Engineer: The target is a YHS domain-containing protein from a Leptospiraceae bacterium, perhaps only one domain of it. The binder is a 70-residue minibinder. Here are the starting sequences.

Target: MRTILFTILLLSLSSAIGAREIYVKDGLGNSGYDVVSYFTDGKAIRGNPFYESKYLGVTWRFSSEANKKLFDANPEKYMPQYGGYCAWAVAEKDELYPTDPKAFAIKNGKLYLNYDEDVQSDWLEDAERFIQKADKNWKHHQ
Starting binder: SILERILKAGKELEDVRMARLRELEDEAAGGGLSDGEKEENAKARAALRAEMEPLLKFNFAMEDMIDALQ

Co-folded model of the target and the binder:
């Protein structure tokens, strides 16, 4: 009885805290690529182990100290949409697929990632519609 | 593959050197070093960072090569 109640309480607390789905590869957010550099340089740049932050229980790497400081000051500005999962797959399949950090776009100040550059190309042809569908579907993963 | 084993070895070396760098950073932050020891610690950290830069570039190039083959 107490063990079952404790298990139910832990599950409720996890749900109430908002267990946030974030794509992680090899223990690193965004496959170890710098999420700030998409905004500052328009490029996918590998993060450096010299510049790391922990945010939402995930380790994030940056290509510079300056980018780490920008992230630390306002991490939600640089966080990828849909936790960094494939924007096309959330839109069209309501599923969480991995992403290629080079398959990215910034739309209206927001970072979107896709499975690969071929999916990215298809996504870009109708990005506004895919974003609307993915925004709706993403509520299922929150 | 031979490339994956080389990358694994390079990543292990990266981890060892990062652990050493963090030890030096902790020593510098701990407040127990003299001015001379702080200077030597700073030089050691700079030298270690300089050693790590080509290692990081090599490991990134290996990752790119392995990704391209898969």
């Amino acid at each position: 009885m107490r063990t079952i109640l404790f298990t139910i309480l832990l599950l409720s607390l996890s749900s109430a805290i908002g267990a946030r789905e974030i794509y992680v590869k090899d223990g690193l957010g965004n496959s170890g690529y710098d999420v700030v550099s998409y905004f500052t340089d328009g490029k996918a740049i590998r993060g450096n182990p010299f510049y790391e932050s922990k945010y939402l229980g995930v380790t994030w790497r940056f290509s510079s100290e300056a980018n780490k400081k920008l992230f630390d000051a306002n991490p939600e500005k640089y966080m990828p949409q849909y936790g960094g999962y494939c924007a096309w797959a959330v839109a069209e399949k309501d599923e969480l697929y991995p992403t290629d950090p080079k398959a990215f776009a910034i739309k209206n100040g927001k970072l979107y990632l896709n499975y690969d550059e071929d999916v990215q190309s298809d996504w870009l042809e109708d990005a506004e519609r895919f974003i609307q569908k993915a925004d709706k579907n993403w509520k299922h993963h929150q | 593959s031979i490339l994956e084993r080389i990358l694994k070895a390079g990543k292990e070396l990266e981890d060892v050197r990062m652990a050493r760098l963090r030890e030096l950073e902790d020593e510098a932050a701990g407040g127990g070093l003299s001015d001379g020891e702080k200077e030597e610690n700073a030089k050691a950290r700079a030298a270690l960072r300089a050693e790590m830069e080509p290692l990081l570039k090599f490991n990134f190039a290996m990752e790119d090569m392995i990704d391209a083959l898969q």

Which part of the target is the site?

Analyst: A loop running from Arg46 through Gly47, Asn48 and Pro49 to Phe50, with Tyr51 and Arg61 on neighbouring strands and Lys25 on another loop. It offers positive charge at Lys25, Arg46 and Arg61, and a greasy patch at Pro49 and Phe50. The structures and the outcomes here are all computed, never measured, so whether any design really binds is unknown. For the starting binder, the model gives no trustworthy placement on the target.

Engineer: The first mutant carries arginine 22 to lysine on helix 1 and phenylalanine 60 to glutamine on helix 2. Is binding gained or reduced?

Analyst: Reduced, by prediction. The placement is unclear before and after, so no contact explains the drop. Glutamine does give up the aromatic ring of Phe60, while lysine keeps the charge of Arg22. The starting binder remains the running best.

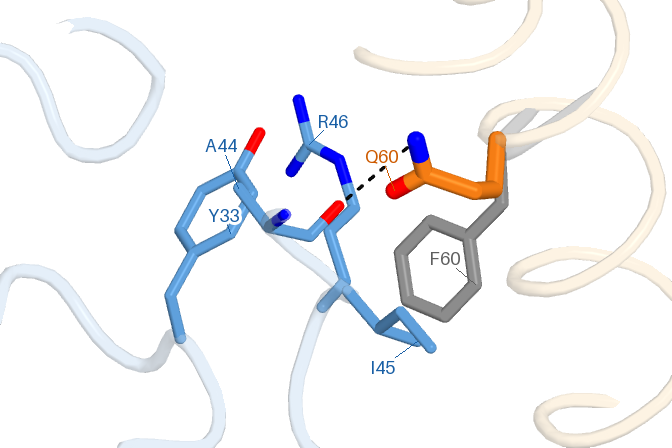
Binder mutation phenylalanine 60 to glutamine, old side chain gray and new one orange, near the target's Tyr33, Ala44, Ile45 and Arg46 in blue, with the old binder laid onto the new pose. The close-ups each come from a single predicted structure, whose polar contacts are dashed; a bond that most other predictions lack is treated as absent in the text.

Engineer: Next, glutamate 14 to aspartate and arginine 22 to lysine on helix 1, with aspartate 64 to threonine on helix 2. Does this trio improve complementarity with the target?

Analyst: No, predicted binding worsens. Again there is no reliable placement on either side of the change, so the contacts can't say why. Two of the swaps keep their charge; threonine 64 loses one. The starting binder stays in front.

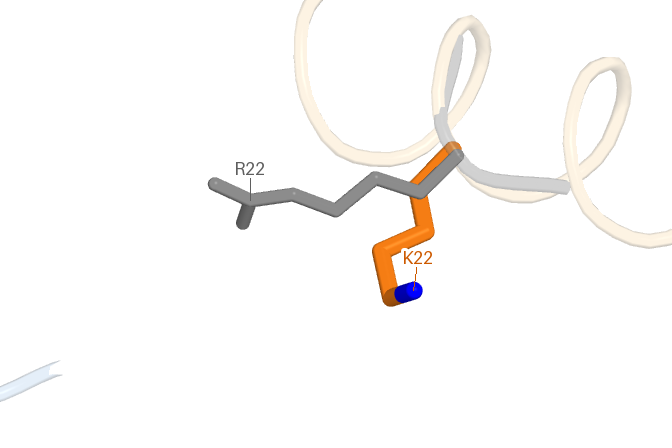
Binder mutation arginine 22 to lysine, with the old binder laid onto the new pose and no target residue close enough to be drawn.

Engineer: Now leucine 21 to tryptophan on helix 1 and arginine 49 to proline on helix 2. How does this mutant compare with the running best?

Analyst: It is predicted to bind comparably, so it isn't carried forward. Proline usually disturbs a helix, yet no penalty shows here. With neither residue placed dependably, the contacts offer no explanation.

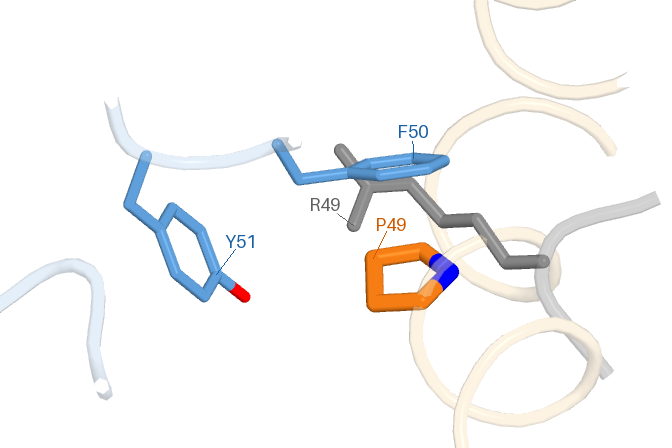
Binder mutation arginine 49 to proline, with the target's Phe50 and Tyr51.

Engineer: Three mutations on helix 2: arginine 49 to tyrosine, leucine 56 to tyrosine and aspartate 64 to leucine. Gained or reduced?

Analyst: Reduced, according to the predictions. The mutant swaps two charged side chains and one greasy one for two tyrosines and a leucine. None of the three can be placed with confidence, before or after, so the cause stays open. The starting binder is still the running best.

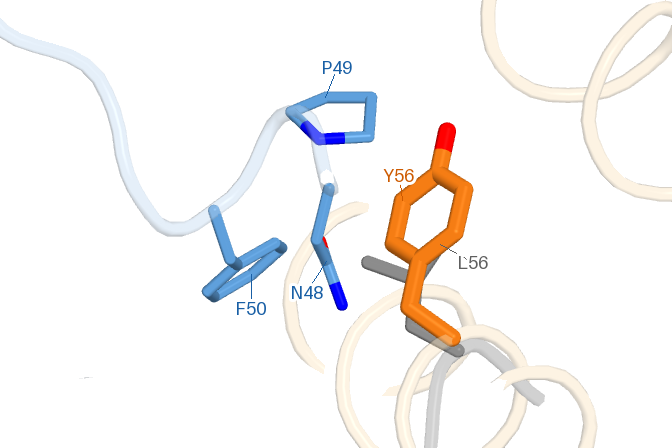
Binder mutation leucine 56 to tyrosine, near the target's Asn48, Pro49 and Phe50, with the old binder laid onto the new pose.

Engineer: Leucine 13 to valine on helix 1, with phenylalanine 60 to tryptophan on helix 2. Is complementarity improved?

Analyst: Yes, predicted binding improves, and this mutant becomes the running best. Trp60 now lies against the target's Arg46, where Phe60 had no dependable position. Val13 makes no lasting contact. Tryptophan's broad aromatic surface probably suits the long arginine side chain, though the two mutations aren't separated.

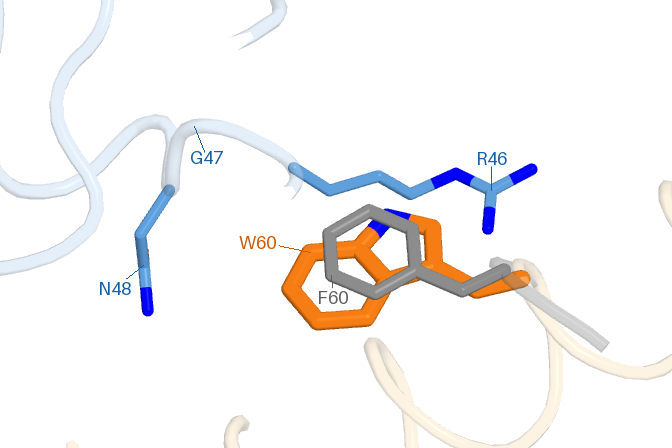
Binder mutation phenylalanine 60 to tryptophan, with the target's Arg46, Gly47 and Asn48.

Engineer: On that background, methionine 18 to lysine and leucine 21 to arginine on helix 1, plus glutamate 53 to glutamine on helix 2. How does it compare?

Analyst: It is predicted to bind far worse than the running best, which stands. Before the change, Met18 rests on Pro49 and Phe50, Leu21 rests on Phe50, and Glu53 just grazes Phe50. Afterwards the model no longer places the binder reliably. Two positive charges are likely a poor match for that greasy patch.

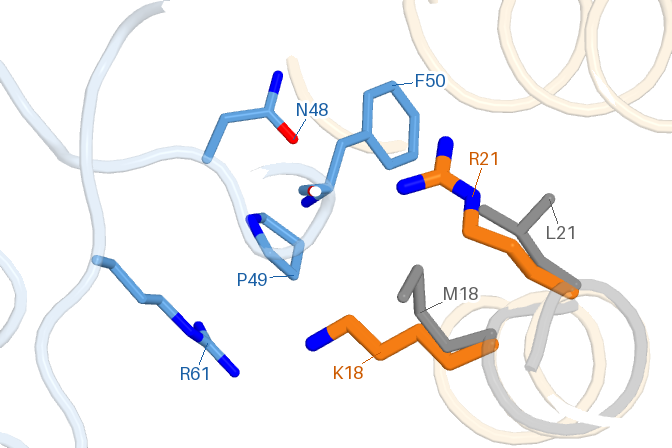
Binder mutations methionine 18 to lysine and leucine 21 to arginine, near the target's Asn48, Pro49, Phe50 and Arg61, with the mutant laid onto the earlier pose.

Engineer: Two on helix 2: methionine 52 to phenylalanine and leucine 56 to tyrosine. Is binding gained or reduced?

Analyst: Reduced, and by a large margin in the predictions. In the running best, Met52 sits on Phe50, and Leu56 covers Pro49 and Phe50. Those contacts can't be traced in the mutant, whose placement is unclear. Both newcomers are aromatic and bulkier, so size may be the trouble. The running best is kept.

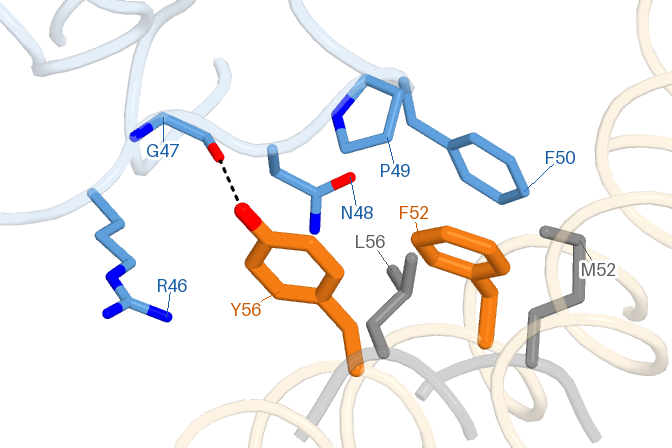
Binder mutations leucine 56 to tyrosine and methionine 52 to phenylalanine, with the target's Arg46, Gly47, Asn48, Pro49 and Phe50.

Engineer: Arginine 22 to lysine on helix 1, together with tryptophan 60 to glutamine on helix 2. Does that improve complementarity?

Analyst: No, predicted binding worsens greatly. Arg22 has been pairing with the target's Glu52, though near the like charge of Arg61, and Trp60 has been lying on Arg46. No dependable placement survives. Lysine keeps the positive charge, whereas glutamine lacks an aromatic surface for Arg46; that may matter, but the pair came together. The running best doesn't change.

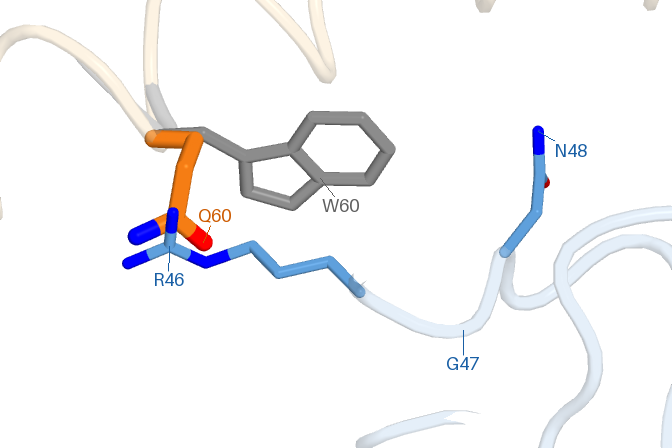
Binder mutation tryptophan 60 to glutamine, near the target's Arg46, Gly47 and Asn48, with the mutant laid onto the earlier pose.

Engineer: Leucine 56 to asparagine and tryptophan 60 to leucine, both on helix 2. How does this mutant compare?

Analyst: It is expected to bind far worse, and is dropped. Leu56 had covered Pro49 and Phe50, and Trp60 had covered Arg46; neither contact can be made out now. Polar asparagine probably fits the greasy patch poorly, but the share owed to each mutation is unknown.

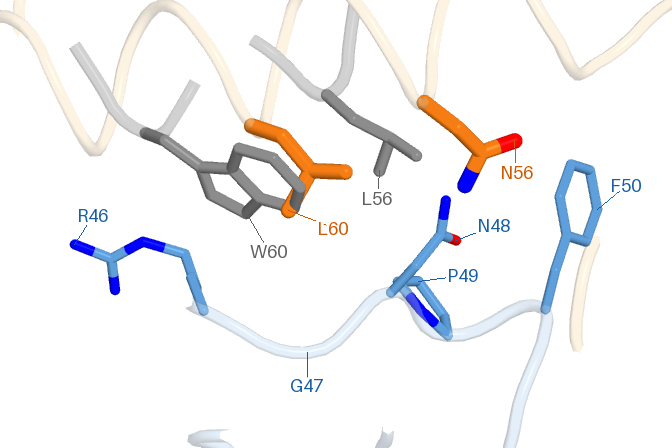
Binder mutations leucine 56 to asparagine and tryptophan 60 to leucine, with the target's Arg46, Gly47, Asn48, Pro49 and Phe50.

Engineer: Methionine 18 to glutamine on helix 1 and arginine 49 to glutamine on helix 2. Gained or reduced?

Analyst: Reduced, the predictions say. Gln18 still touches Pro49 but gives up Phe50, which Met18 had also covered. Gln49 keeps the contact with Phe50 that Arg49 had. The polar end of glutamine is likely a weaker partner for Phe50 than methionine is. The running best holds.

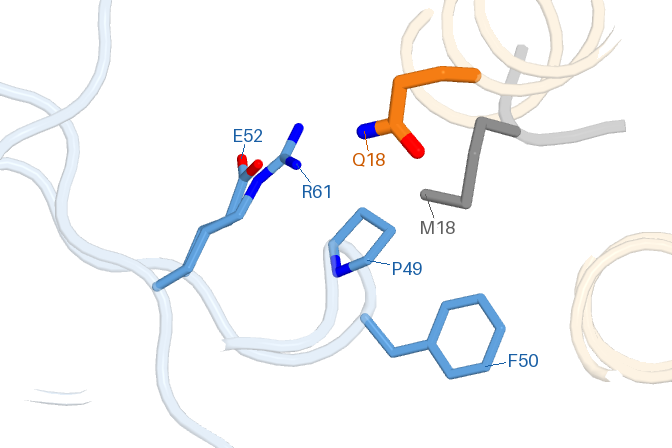
Binder mutation methionine 18 to glutamine, with the target's Pro49, Phe50, Glu52 and Arg61.

Engineer: Leucine 56 to isoleucine and methionine 62 to isoleucine, both on helix 2. Is complementarity improved?

Analyst: Yes, predicted binding improves, and this becomes the running best. Ile56 covers the same Pro49 and Phe50 as Leu56 did, and residue 62 has no lasting contact before or after. The listed contacts therefore don't explain the gain. They do show that a branched greasy side chain is accommodated at 56.

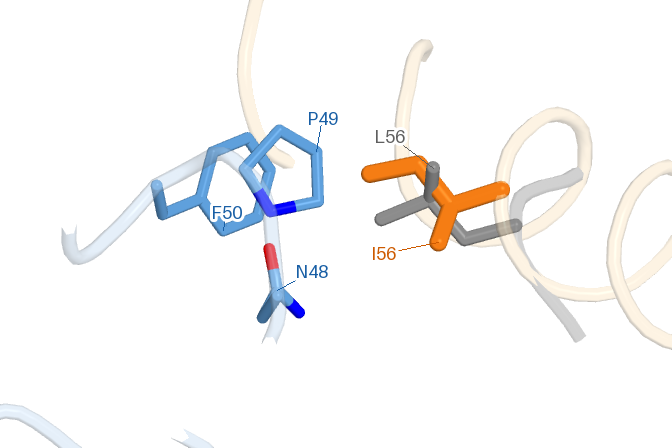
Binder mutation leucine 56 to isoleucine, with the target's Asn48, Pro49 and Phe50.

Engineer: Arginine 20 to glutamate on helix 1, with arginine 49 to methionine and glutamate 53 to methionine on helix 2. How does it compare?

Analyst: It is predicted to bind better, and it takes over as the running best. Met49 stays on Phe50 as Arg49 did, Met53 touches Phe50 more lightly than Glu53 did, and residue 20 has no steady contact either way. Elsewhere, Trp60 adds Asn48 and Asp67 forms a salt bridge with Lys25, while Arg22 loses its bridge to Glu52. The new opposite-charge pair at Lys25 may help, but no single mutation can claim the gain.

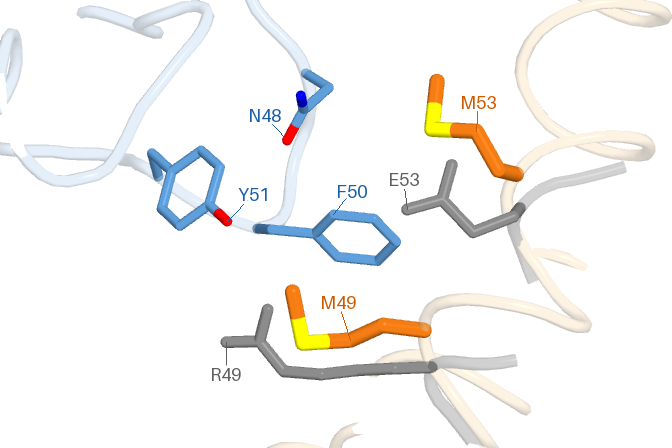
Binder mutations arginine 49 to methionine and glutamate 53 to methionine, with the target's Asn48, Phe50 and Tyr51.

Engineer: Glutamate 14 to aspartate on helix 1 and methionine 52 to leucine on helix 2. Gained or reduced?

Analyst: Reduced, with a large predicted loss. Glu14 had lightly touched Pro49 and Arg61; Asp14, one carbon shorter, has no steady contact, perhaps for want of reach. Leu52 still sits on Phe50. Arg22 regains Glu52, but Asp67 loses Lys25. These shifts hardly account for so big a drop. The running best stays.

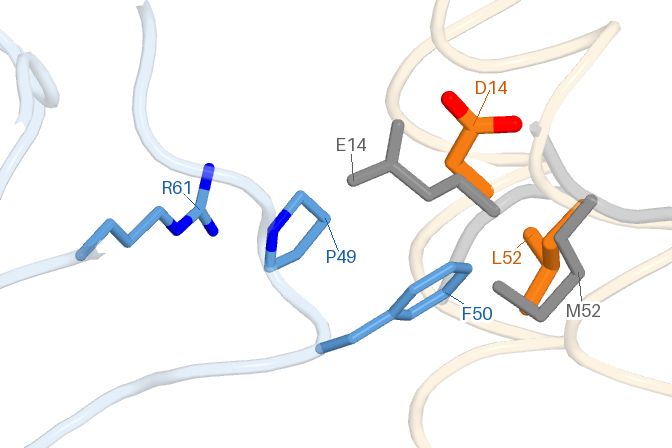
Binder mutations methionine 52 to leucine and glutamate 14 to aspartate, with the target's Pro49, Phe50 and Arg61.

Engineer: Leucine 21 to proline on helix 1, with aspartate 64 to lysine and aspartate 67 to asparagine on helix 2. Does complementarity improve?

Analyst: No, predicted binding worsens greatly, and the binder settles in a different pose. Leu21 had rested on Phe50, Asp64 had bridged to Arg46 and Asp67 to Lys25. Now Pro21 and Asn67 hold nothing steadily, and Lys64 pairs with the target's Asp122. Lysine's charge is likely unwelcome near Arg46. The running best is unchanged.

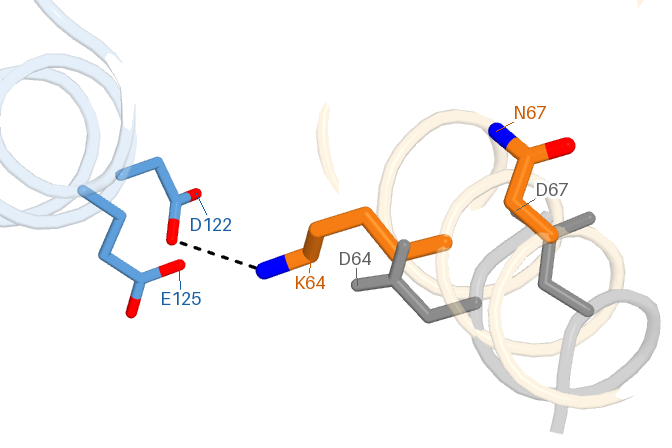
Binder mutations aspartate 64 to lysine and aspartate 67 to asparagine, near the target's Asp122 and Glu125, with the old binder laid onto the new pose.

Engineer: Glutamate 14 to arginine on helix 1, with aspartate 67 to asparagine on helix 2. How does this mutant compare?

Analyst: It is predicted to bind worse, so it goes no further. Arg14 brings a positive charge close to Arg61, where Glu14 had made a light contact. Asn67 only brushes Lys25, its salt bridge gone. Both changes probably make the charges match less well.

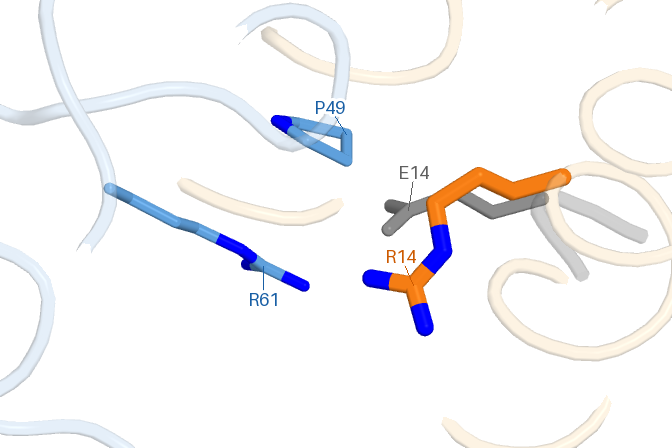
Binder mutation glutamate 14 to arginine, with the target's Pro49 and Arg61.

Engineer: Three on helix 2: methionine 49 to tryptophan, tryptophan 60 to tyrosine and aspartate 67 to glutamate. Is binding gained or reduced?

Analyst: Reduced, and heavily, in the model's estimate. The running best has Met49 on Phe50, Trp60 on Arg46 and Asn48, and Asp67 bridged to Lys25. The mutant has no trustworthy placement. Glutamate keeps its charge, so the altered sizes at 49 and 60 are the likelier trouble, though nothing here separates them. The running best remains.

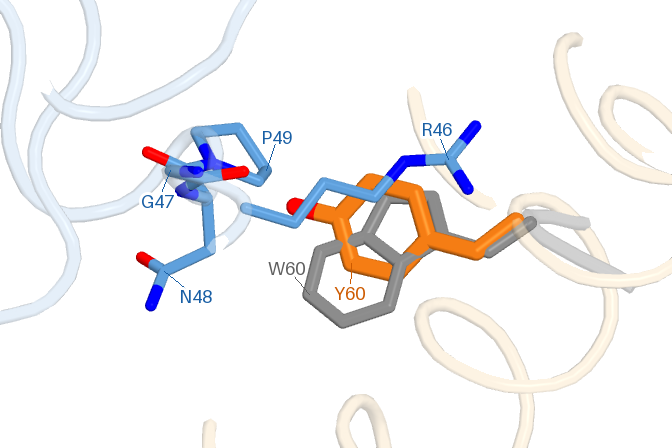
Binder mutation tryptophan 60 to tyrosine, near the target's Arg46, Gly47, Asn48 and Pro49, with the mutant laid onto the earlier pose.

Engineer: Glutamate 14 to serine on helix 1, with aspartate 67 to glutamate on helix 2. Does complementarity improve?

Analyst: No, predicted binding worsens. Glu67 keeps the salt bridge to Lys25, but Ser14 loses the light touch on Pro49 and Arg61. Serine is small and uncharged, so it likely offers Arg61 little. The visible loss is at 14, yet a cost at 67 can't be excluded. The running best stands.

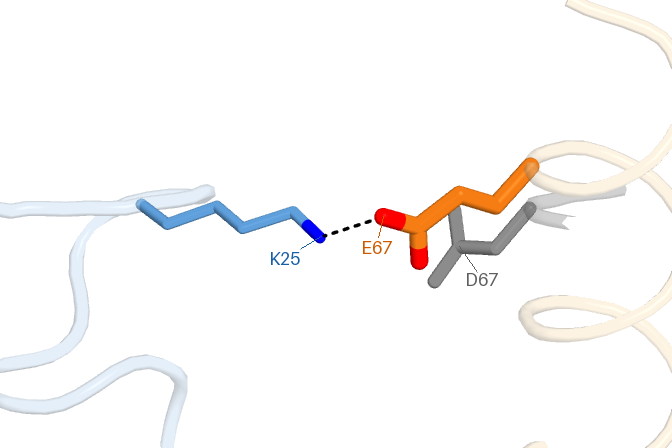
Binder mutation aspartate 67 to glutamate, with the target's Lys25.

Engineer: Arginine 22 to tyrosine on helix 1 and isoleucine 56 to phenylalanine on helix 2. How does it compare with the running best?

Analyst: It is predicted to bind far worse, in a different pose, and is not kept. Arg22's side chain had hydrogen-bonded to the backbone of Pro49. Tyr22 instead bonds to the backbone of Arg46 and Gly47 and lies on Arg46 and Asn48. Phe56 keeps Phe50 but trades Pro49 for Tyr51. New contacts don't rescue the mutant; the larger ring at 56 may be part of the reason.

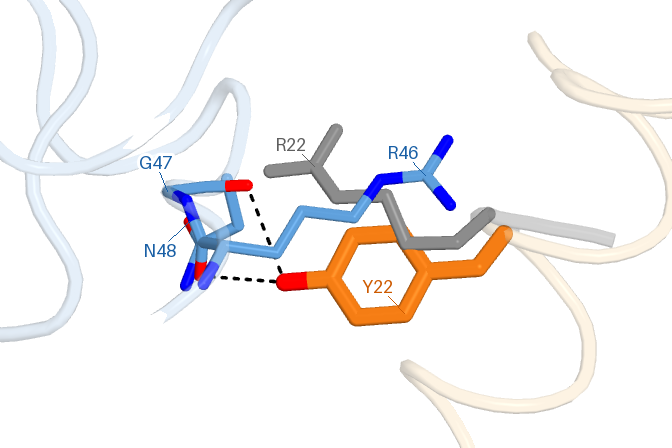
Binder mutation arginine 22 to tyrosine, near the target's Arg46, Gly47 and Asn48, with the old binder laid onto the new pose.

Engineer: Which design stands as the overall best?

Analyst: The mutant that brought in Glu20, Met49 and Met53, on top of Val13, Trp60, Ile56 and Ile62. It is predicted to bind far better than the starting binder, and its modelled placement is now confident.

Final binder: SILERILKAGKEVEDVRMAELRELEDEAAGGGLSDGEKEENAKARAALMAEMMPLIKFNWAIEDMIDALQ

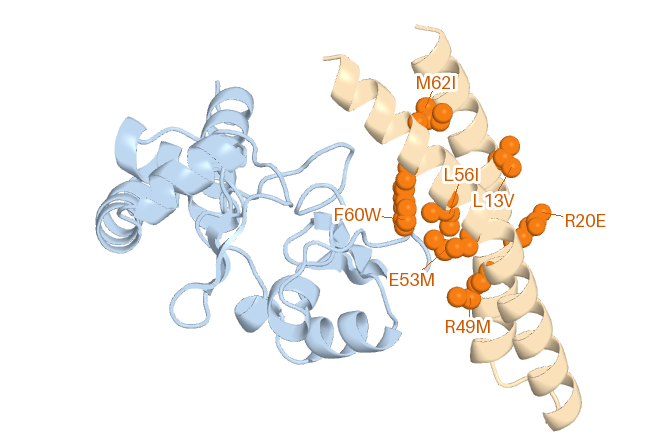
The whole final complex, target pale blue and binder pale orange, with the side chains that differ from the start shown as orange spheres.

Engineer: So what does this target want from a binder?

Analyst: The predictions favor a greasy, well-sized surface over Pro49 and Phe50. Binder residues Met18, Leu21, Met49, Met52 and Ile56 supply it. Mutants with lysine or glutamine at 18, arginine or proline at 21, or asparagine at 56 all rank lower. Bulk is no substitute: phenylalanine at 52, and tyrosine or phenylalanine at 56, also appear only in lower-ranked mutants, and so does leucine at 52.

Beside that patch, position 60 favors tryptophan, lying on Arg46 and Asn48. Glutamine, leucine and tyrosine there all coincide with losses. Around it, the predictions favor negative charge: Glu63 and Asp64 bridge to Arg46, and Asp67 to Lys25. Position 63 is never varied. Asparagine at 67 weakens the contact with Lys25, while glutamate can keep the bridge, yet appears only in lower-ranked mutants.

On helix 1, glutamate at 14 and arginine at 22 look worth keeping, since every mutant that changes either ranks lower. Most of these mutations came in company, so the advice is firmer for the pattern than for any single residue: keep the greasy patch greasy, avoid added positive charge near Arg46 and Arg61, and don't assume that a larger ring or a new contact means stronger predicted binding.